Target, a thioredoxin-like fold domain-containing protein from Gammaproteobacteria: MRITLVKKVLADGQDCRKCRDVMERLERGDHLGRIDRILVADERNPGSAGWMVAQHYGVESAPFFVVHHDDGSEQVYTVFLAFVRDVLEPLGRPSP

Starting antibody Fv: VH: QVQLVQSGAEVKKPGSSVKVSCKASGYTFTDYFMEWVRQAPGQGLEWMGIILPRTGRTDYNQRFKGRVTITADESTSTAYMELSSLRSEDTAVYYCARVLGPFSLGLGLWGQGTLVTVSS VL: DIVMTQTPLSLSVTPGQPASISCRSSQSLLYGGIDIFLHWYLQKPGQSPQLLIYEVSNRYSGVPDRFSGSGSGTDFTLKISRVEAEDVGVYYCMQTLQTPRTFGQGTKLEIK

Predicted starting complex, target first:
């Protein structure tokens, strides 16, 4: 399973508000290490990869997650709490 | 086979325009950035611009001062680069190139190149 | 624009010996804690450029394991552990953090 996070960078160079909130929650929950790739949709940069990924999945909002399963199936999460419930909670915290 | 096939070499006079085609096959044309790069004789690579074919969104290297126009035709899976007001300095090989995939921006697939010669 | 500077611009190597090419960006390519916006290409004589290393350190399909990439931030390195005759050509780094994309000036590799 591989997890891609797409976040948005605004015209002033700052992450979008929801993107900042999600990053903070991922840090507090010690989940940043579970994210394999962070891509951006940058309003100053039409060639940033997040725009292509968003178009590919028909997503109009950020942040969002793409989960790639080993069987080739994919799931897109545009709601952070659904991502937590369906992806992060089943994985649990790393244990010794 | 996944490939990009470009139109043939052209000889142009200063002040005219050239339009180079790049036909994609073997993949979903609309899902990937297509980028254009040129190389003057004996020189390095110079990025010209980018298009996302599904939306037609473009961005250009401002060094061309609005002389470049990149378009895409989904029905034929073909991208185009048009360079206007040609000068002798525009003599170069022009390449189209596609990104690796939806999640990666390395240019994994390149056309064969199109030589454009600008001379009086 | 992000300026990419390669050193050396020319490199002459005895077959079987290592080679190292440096690429420096005028600003950090690190974004969101992730450093994936630097790629390497080889242009063999008379050919189109070909992808060699993507996202700093990943070998593209079919690229021999004697090629490796490393680096972070502003400083990136391509290494060839044992140069072979087929490695002759011009090597370019490229940043994809933003548009315009920019390339290094190129490093010409020759066999002694």
């Amino acid at each position: 399973m591989r997890i891609t996070l797409v976040k948005k960078v605004l015209a002033d160079g700052q992450d979008c508000r929801k993107c900042r909130d999600v990053m903070e929650r991922l840090e507090r929950g010690d989940h940043l290490g579970r994210i394999d790739r962070i891509l951006v949709a940058d309003e100053r940069n039409p060639g940033s990869a997040g725009w292509m990924v968003a178009q590919h999945y028909g997503v109009e909002s950020a942040p969002f997650f793409v989960v790639h399963h080993d069987d080739g199936s994919e799931q897109v999460y545009t709601v952070f709490l659904a991502f937590v419930r369906d992806v992060l909670e089943p994985l649990g915290r790393p244990s010794p | 086979q996944v490939q990009l096939v470009q139109s043939g070499a052209e000889v142009k006079k200063p002040g005219s325009s050239v339009k180079v085609s790049c036909k994609a096959s073997g993949y979903t044309f609309t899902d990937y950035f297509m980028e254009w790069v040129r190389q003057a004789p004996g020189q390095g690579l110079e990025w010209m611009g980018i298009i996302l074919p599904r939306t037609g969104r473009t961005d250009y290297n401002q060094r061309f001062k609005g002389r470049v126009t990149i378009t895409a035709d989904e029905s034929t899976s073909t991208a185009y680069m048009e360079l206007s007001s040609l000068r002798s300095e525009d003599t170069a090989v022009y390449y189209c190139a596609r990104v690796l995939g939806p999640f990666s921006l390395g240019l994994g697939l390149w056309g064969q190149g199109t030589l454009v010669t600008v001379s009086s | 624009d992000i300026v990419m500077t390669q050193t050396p611009l020319s490199l002459s190597v005895t077959p079987g010996q290592p080679a190292s090419i440096s690429c420096r960006s005028s600003q950090s390519l690190l974004y969101g804690g992730i450093d994936i916006f630097l790629h390497w290409y080889l242009q063999k004589p008379g050919q189109s450029p070909q992808l060699l290393i993507y996202e700093v350190s990943n070998r593209y399909s079919g690229v021999p394991d004697r090629f490796s990439g490393s680096g972070s931030g502003t400083d990136f390195t391509l290494k060839i552990s044992r140069v072979e005759a087929e490695d002759v050509g011009v090597y370019y780094c490229m940043q994809t953090l933003q548009t315009p994309r920019t390339f290094g000036q190129g490093t010409k590799l020759e066999i002694k």

The site comprised a helix running through A49, M52 and H56, the loop before it, and neighbouring strands carrying T4, R37 to V40, and H68. The heavy chain covered the helix and reached the strands with CDR-H3, while the light chain lay along R37 to V40 and the N45 loop. Binder residues carry H: or L: and are numbered sequentially along each chain; target residues have no prefix.

All structures and binding effects were computed, not measured. Each design was made from the template, the best design up to that point.

## Design 1

With H:F33W, H:F103W and L:I34F, computed binding went down. In the template, H:F33 lay against G47, S48 and M52, L:I34 against I38, and H:F103 in a largely hydrophobic pocket formed by T4, L39, V53, Y57 and H68. The larger side chains may have crowded these sites, but the mutant gave no reliable pose to inspect.

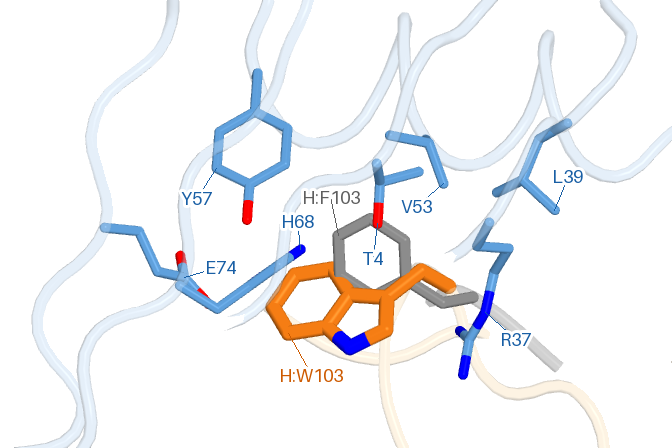
H:F103W among T4, R37, L39, V53, Y57 and H68, with the old side chain gray, the new one orange and target residues blue. Here and below, any dashes link polar atoms that lie close in one sampled model; the text counts only contacts that most of the models share.

## Design 2

Pairing H:D59W with H:F103Y sent computed binding far down. The first put a bulky ring where a small CDR-H2 acid had met P46; the second added a hydroxyl to the pocket phenylalanine. Burying an unpaired hydroxyl is costly, though without a dependable pose neither mutation could be blamed.

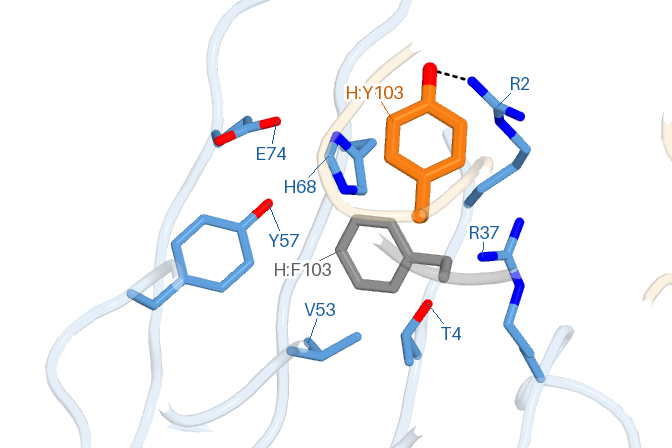
H:F103Y with T4, R37, V53, Y57 and H68.

## Design 3

Computed binding went up sharply with H:L52I, H:P102L and L:F37Y, and this became the template. In CDR-H2, H:L52 had met only Q55, whereas the β-branched H:I52 lay across M52, Q55 and H56. In CDR-H3, H:L102 kept the proline's contact with H56 and also reached Y57. L:Y37 grazed I38 to V40 and A49, where the phenylalanine had made no consistent contact.

The binder also shifted, giving up heavy-chain contacts with P46 and G47 while H:I50 reached M52 and both H:F33 and H:R54 reached H56. Fuller coverage of the helix probably explained the gain, although no one mutation could take the credit.

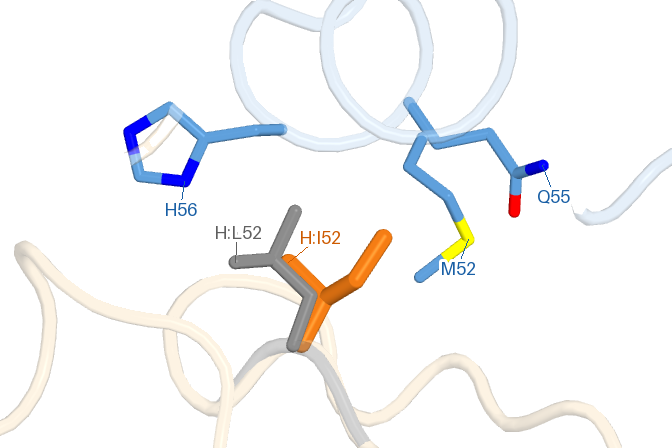
H:L52I against M52, Q55 and H56, with the old binder laid onto the new pose.

## Design 4

H:I52T, H:T55Y and L:I34Y together drove computed binding steeply down, and the complex could not be placed reliably. Threonine kept the branching of H:I52 but offered less nonpolar surface to the helix. The tyrosines added bulk near Q55 and H56 and beside I38, where room may have been limited.

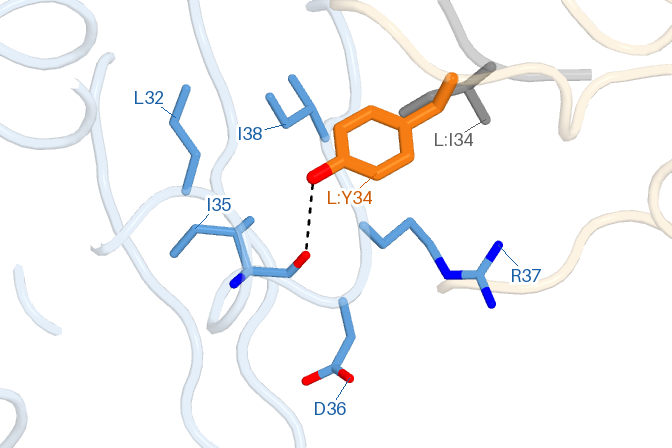
L:I34Y near target residues L32, I35, D36, R37 and I38.

## Design 5

The next design carried H:I52E and L:Q98Y, and computed binding went down a long way. Glutamate only skimmed W51, M52 and Q55, and both H:F33 and H:R54 lost their packing against H56. In CDR-L3, tyrosine still touched N45 but lacked the glutamine's hydrogen bond. A charge probably suited the surface around M52 poorly, though the lost bond may also have mattered.

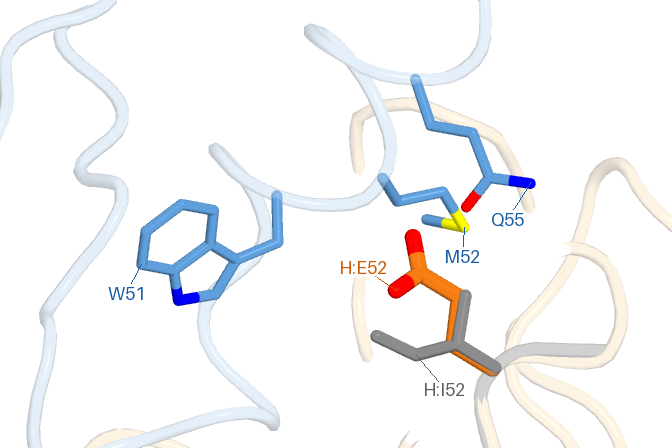
H:I52E beside W51, M52 and Q55, with the old binder superposed on the new pose.

## Design 6

After H:D31H and H:F103L, computed binding went down. Either residue at H:31 merely brushed H56. H:L103 retained the backbone hydrogen bond to R37 and still met T4, V53 and H68, but fell short of L39 and V66, suggesting an underfilled pocket.

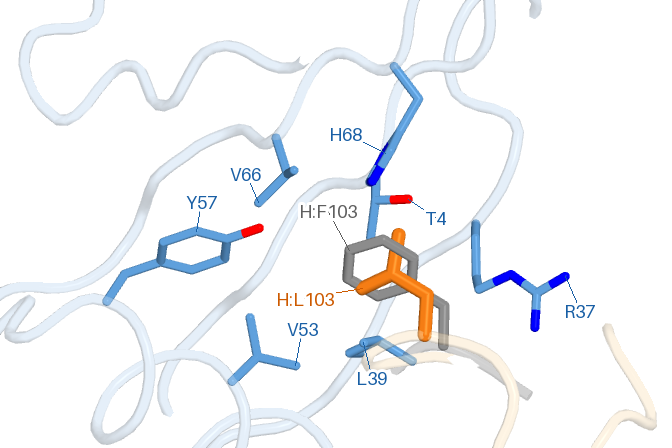
H:F103L among T4, R37, L39, V53, V66 and H68.

## Design 7

Combining H:R54S with H:F103W took computed binding far down. Serine preserved the hydrogen bond to H56 but not the packing supplied by arginine's long side chain, and H:F33 also left H56. Tryptophan rested against R37 and H68, losing T4, L39, V53 and V66, as though too large to seat in the pocket.

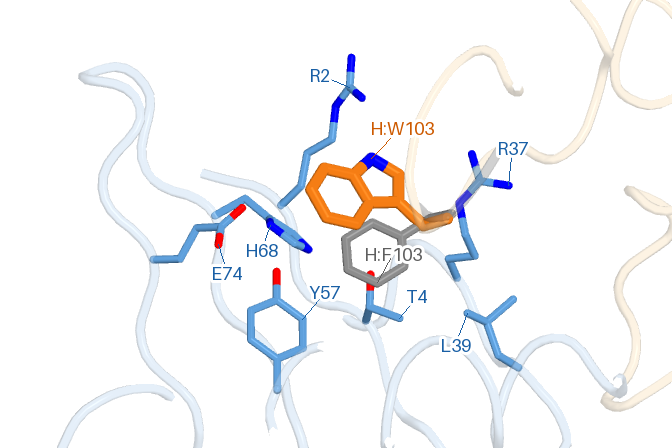
H:F103W with R2, T4, R37, L39 and H68.

## Design 8

Computed binding went down heavily with H:I52L, H:T55D and H:D59L. The restored leucine again met only Q55. The binder shifted, with H:F33 returning to G47 and H:L59 meeting P46, while H:I50 left M52 and both H:F33 and H:R54 lost packing on H56. A new hydrogen bond from H:D55 to Q55 evidently did not compensate. This partial reversal of design 3 suggested that side-chain shape at H:52 helped set the pose.

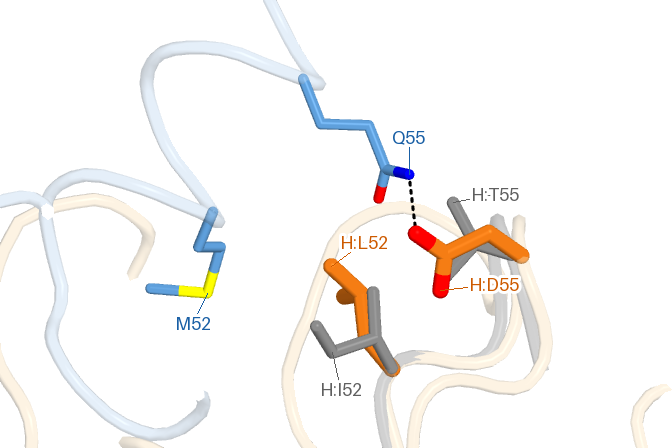
H:I52L and H:T55D beside M52 and Q55, with the old binder laid onto the new pose.

## Design 9

H:F33Y and H:R54S brought computed binding down sharply. The CDR-H1 tyrosine stayed on M52 and hydrogen-bonded to the backbone of M52 and V53, but lost H56. H:S54 again bonded to H56 without packing against it. The added polar contacts appeared a poor exchange for enclosing that histidine.

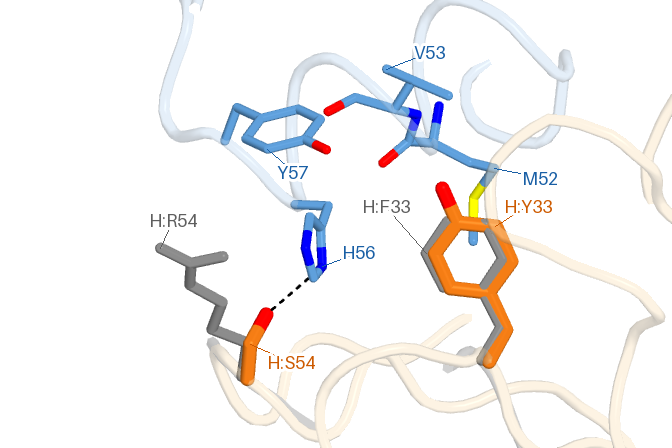
H:F33Y and H:R54S around M52, V53, H56 and Y57.

## Design 10

With H:R57Y and L:I36T, computed binding went up, and both were carried forward. H:Y57 lay against Q55 as the arginine had, perhaps offering a flatter, less mobile surface. L:I36 had only grazed R37 and L39, and the smaller threonine made no persistent contact, while H:F103 gained packing against R37. These modest changes did not reveal which mutation mattered.

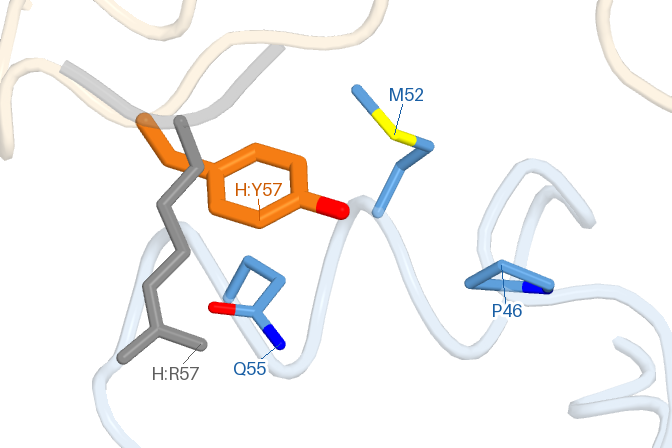
H:R57Y near P46, M52 and Q55.

## Design 11

The reversions H:Y57R and H:L102P sent computed binding far down. Arginine met P46 instead of Q55, and proline held H56 but could not reach the target's Y57. H:R54 lost its hydrogen bond to H56, H:T55 lost its packing there, and H:F103 traded L39 for Y57. One or both of the replaced residues probably helped hold their neighbours against the helix.

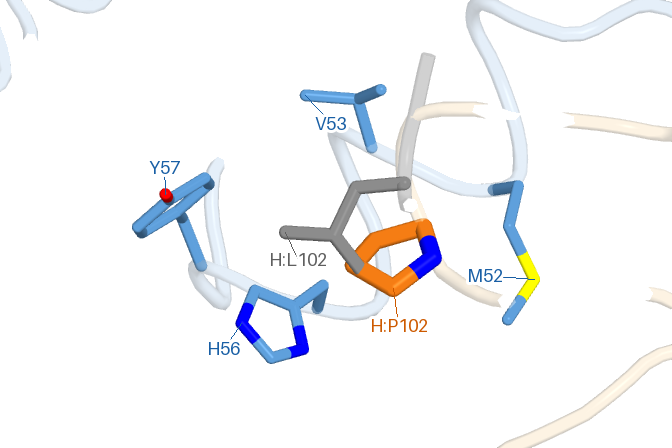
H:L102P beside M52, V53, H56 and Y57.

## Design 12

Computed binding held about level with H:G108S, L:Y31E and L:Y37F, so the template stayed. Neither residue at H:108 made steady contact. L:E31 gave up the tyrosine's contacts with V9 and D42, but lay against L39 and V40 and hydrogen-bonded to the V40 backbone. L:F37 kept A49 and added L39, suggesting that the hydroxyl was dispensable. Gains and losses may simply have cancelled.

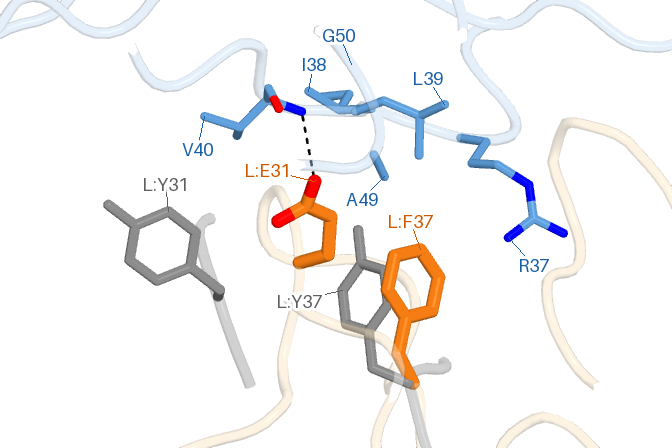
L:Y31E and L:Y37F near L39, V40 and A49, with the old binder superposed on the new pose.

## Design 13

H:S104R, L:Y31D and L:D35N moved computed binding up, giving a new template. Neither H:S104 nor L:D35 had engaged the target steadily. Now H:R104 lay against R37, and L:N35, whose amide can donate a hydrogen bond as aspartate cannot, bonded to the I38 backbone. L:D31 kept V40, lost V9 and hydrogen-bonded to N45 instead of D42.

The new contacts apparently outweighed two awkward placements of like charge: H:R104 near R2 and R37, and L:D31 near D42.

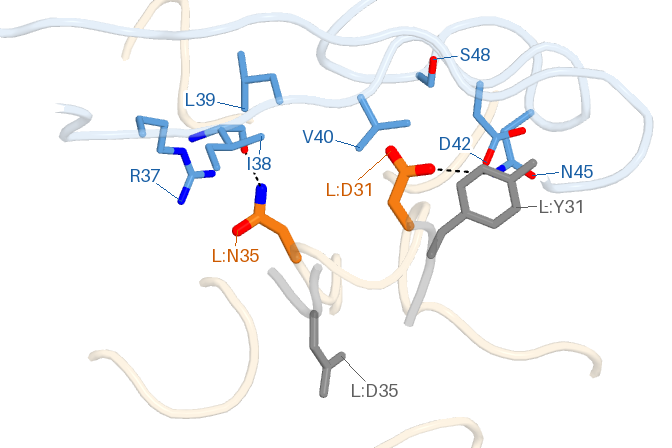
L:Y31D and L:D35N alongside I38, V40, D42 and N45.

## Design 14

When H:Y57R and H:L102P were combined with L:D31Y, computed binding went down steeply. H:R57 kept Q55 but lost the tyrosine's contact with W51, proline again missed the target's Y57, and H:T55 came off H56. L:Y31 hydrogen-bonded to D42 and R44, which looked favorable, so the heavy-chain pair shared with design 11 was the likelier cause.

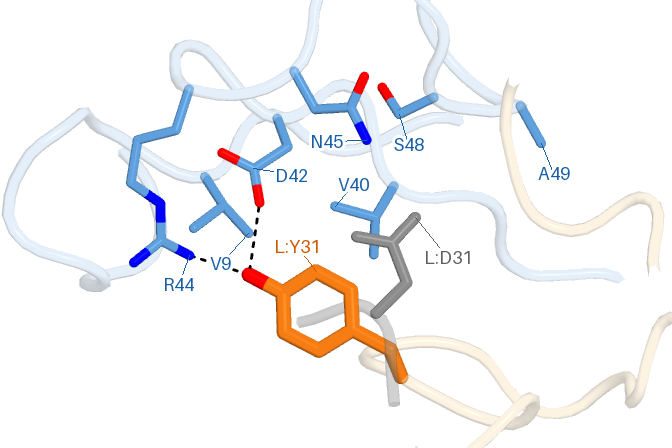
L:D31Y among V9, V40, D42, R44 and N45.

## Design 15

H:T55S, H:R104Y and L:L97Q left computed binding essentially unchanged and were not kept. Tyrosine lay against R37 without arginine's like charge. However, H:S55 and L:Q97 only brushed H56 and N45, respectively, where their predecessors had packed, and L:D31 lost its bond to N45. Reduced repulsion may have offset looser packing.

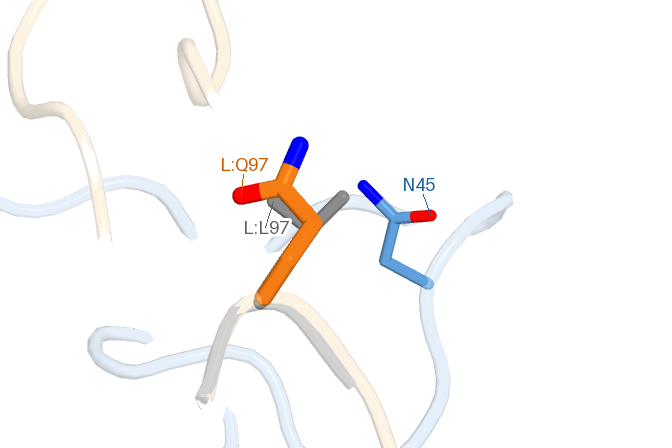
L:L97Q beside N45.

## Design 16

Computed binding stayed about the same with L:G32Y, L:T99Q and L:R101H, and the template was retained. Where glycine had scarcely reached the target, L:Y32 covered V9, G13, V40 and D42 and hydrogen-bonded to D42. In CDR-L3, L:Q99 touched G47, but the hydrogen bonds from L:T99 to P46 and L:R101 to G47 were gone. A gain in one loop plausibly balanced a loss in the other.

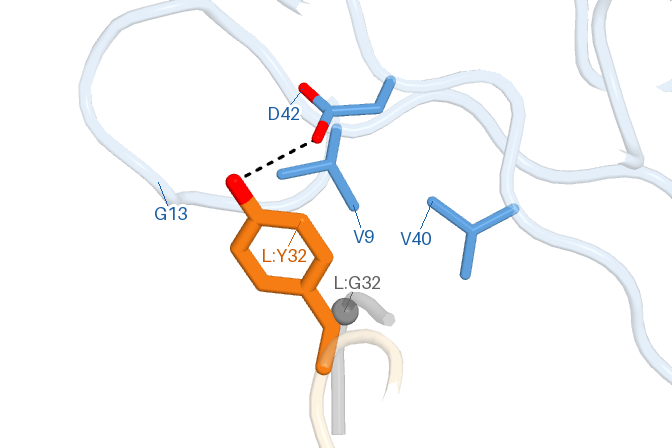
L:G32Y against V9, G13, V40 and D42.

## The final design

Design 13 was the best overall, with computed binding far above that of the start. It carried H:L52I, H:P102L and L:F37Y from design 3, H:R57Y and L:I36T from design 10, and its own H:S104R, L:Y31D and L:D35N.

Final sequence: VH: QVQLVQSGAEVKKPGSSVKVSCKASGYTFTDYFMEWVRQAPGQGLEWMGIIIPRTGYTDYNQRFKGRVTITADESTSTAYMELSSLRSEDTAVYYCARVLGLFRLGLGLWGQGTLVTVSS VL: DIVMTQTPLSLSVTPGQPASISCRSSQSLLDGGINTYLHWYLQKPGQSPQLLIYEVSNRYSGVPDRFSGSGSGTDFTLKISRVEAEDVGVYYCMQTLQTPRTFGQGTKLEIK

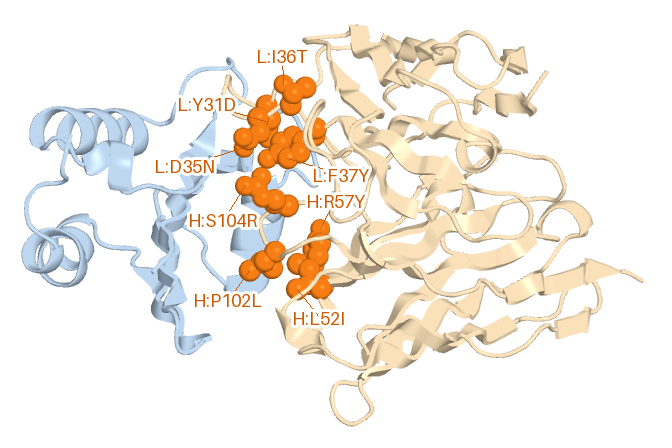
The whole final complex, with the target pale blue, the binder pale orange and side chains that differ from the start as orange spheres.

No mutation was tested alone, so preferences at single positions remained inferences. Above all, the predictions favored close packing over the M52 to Y57 stretch of the helix: phenylalanine at H:33, a β-branched hydrophobe at H:52, a long arginine at H:54 that reached H56 and formed a salt bridge with E74, tyrosine at H:57 and leucine at H:102. The adjoining pocket appeared best filled by phenylalanine at H:103.

On the light chain, the favored design used polar groups to engage exposed backbone, with L:N35 at I38, L:T99 at P46 and L:R101 at G47, and kept the untested salt bridge from L:E55 to R37. L:31, L:37 and H:104 seemed more tolerant of substitution.

The predictions argued against leucine or polar residues at H:52, serine at H:54, restoring H:R57 and H:P102 together, and smaller, larger or hydroxylated replacements for H:F103. Aromatics at L:34 were also suspect, on weaker evidence. Designs that gained hydrogen bonds while surrendering packing around H56 fared poorly in computed binding.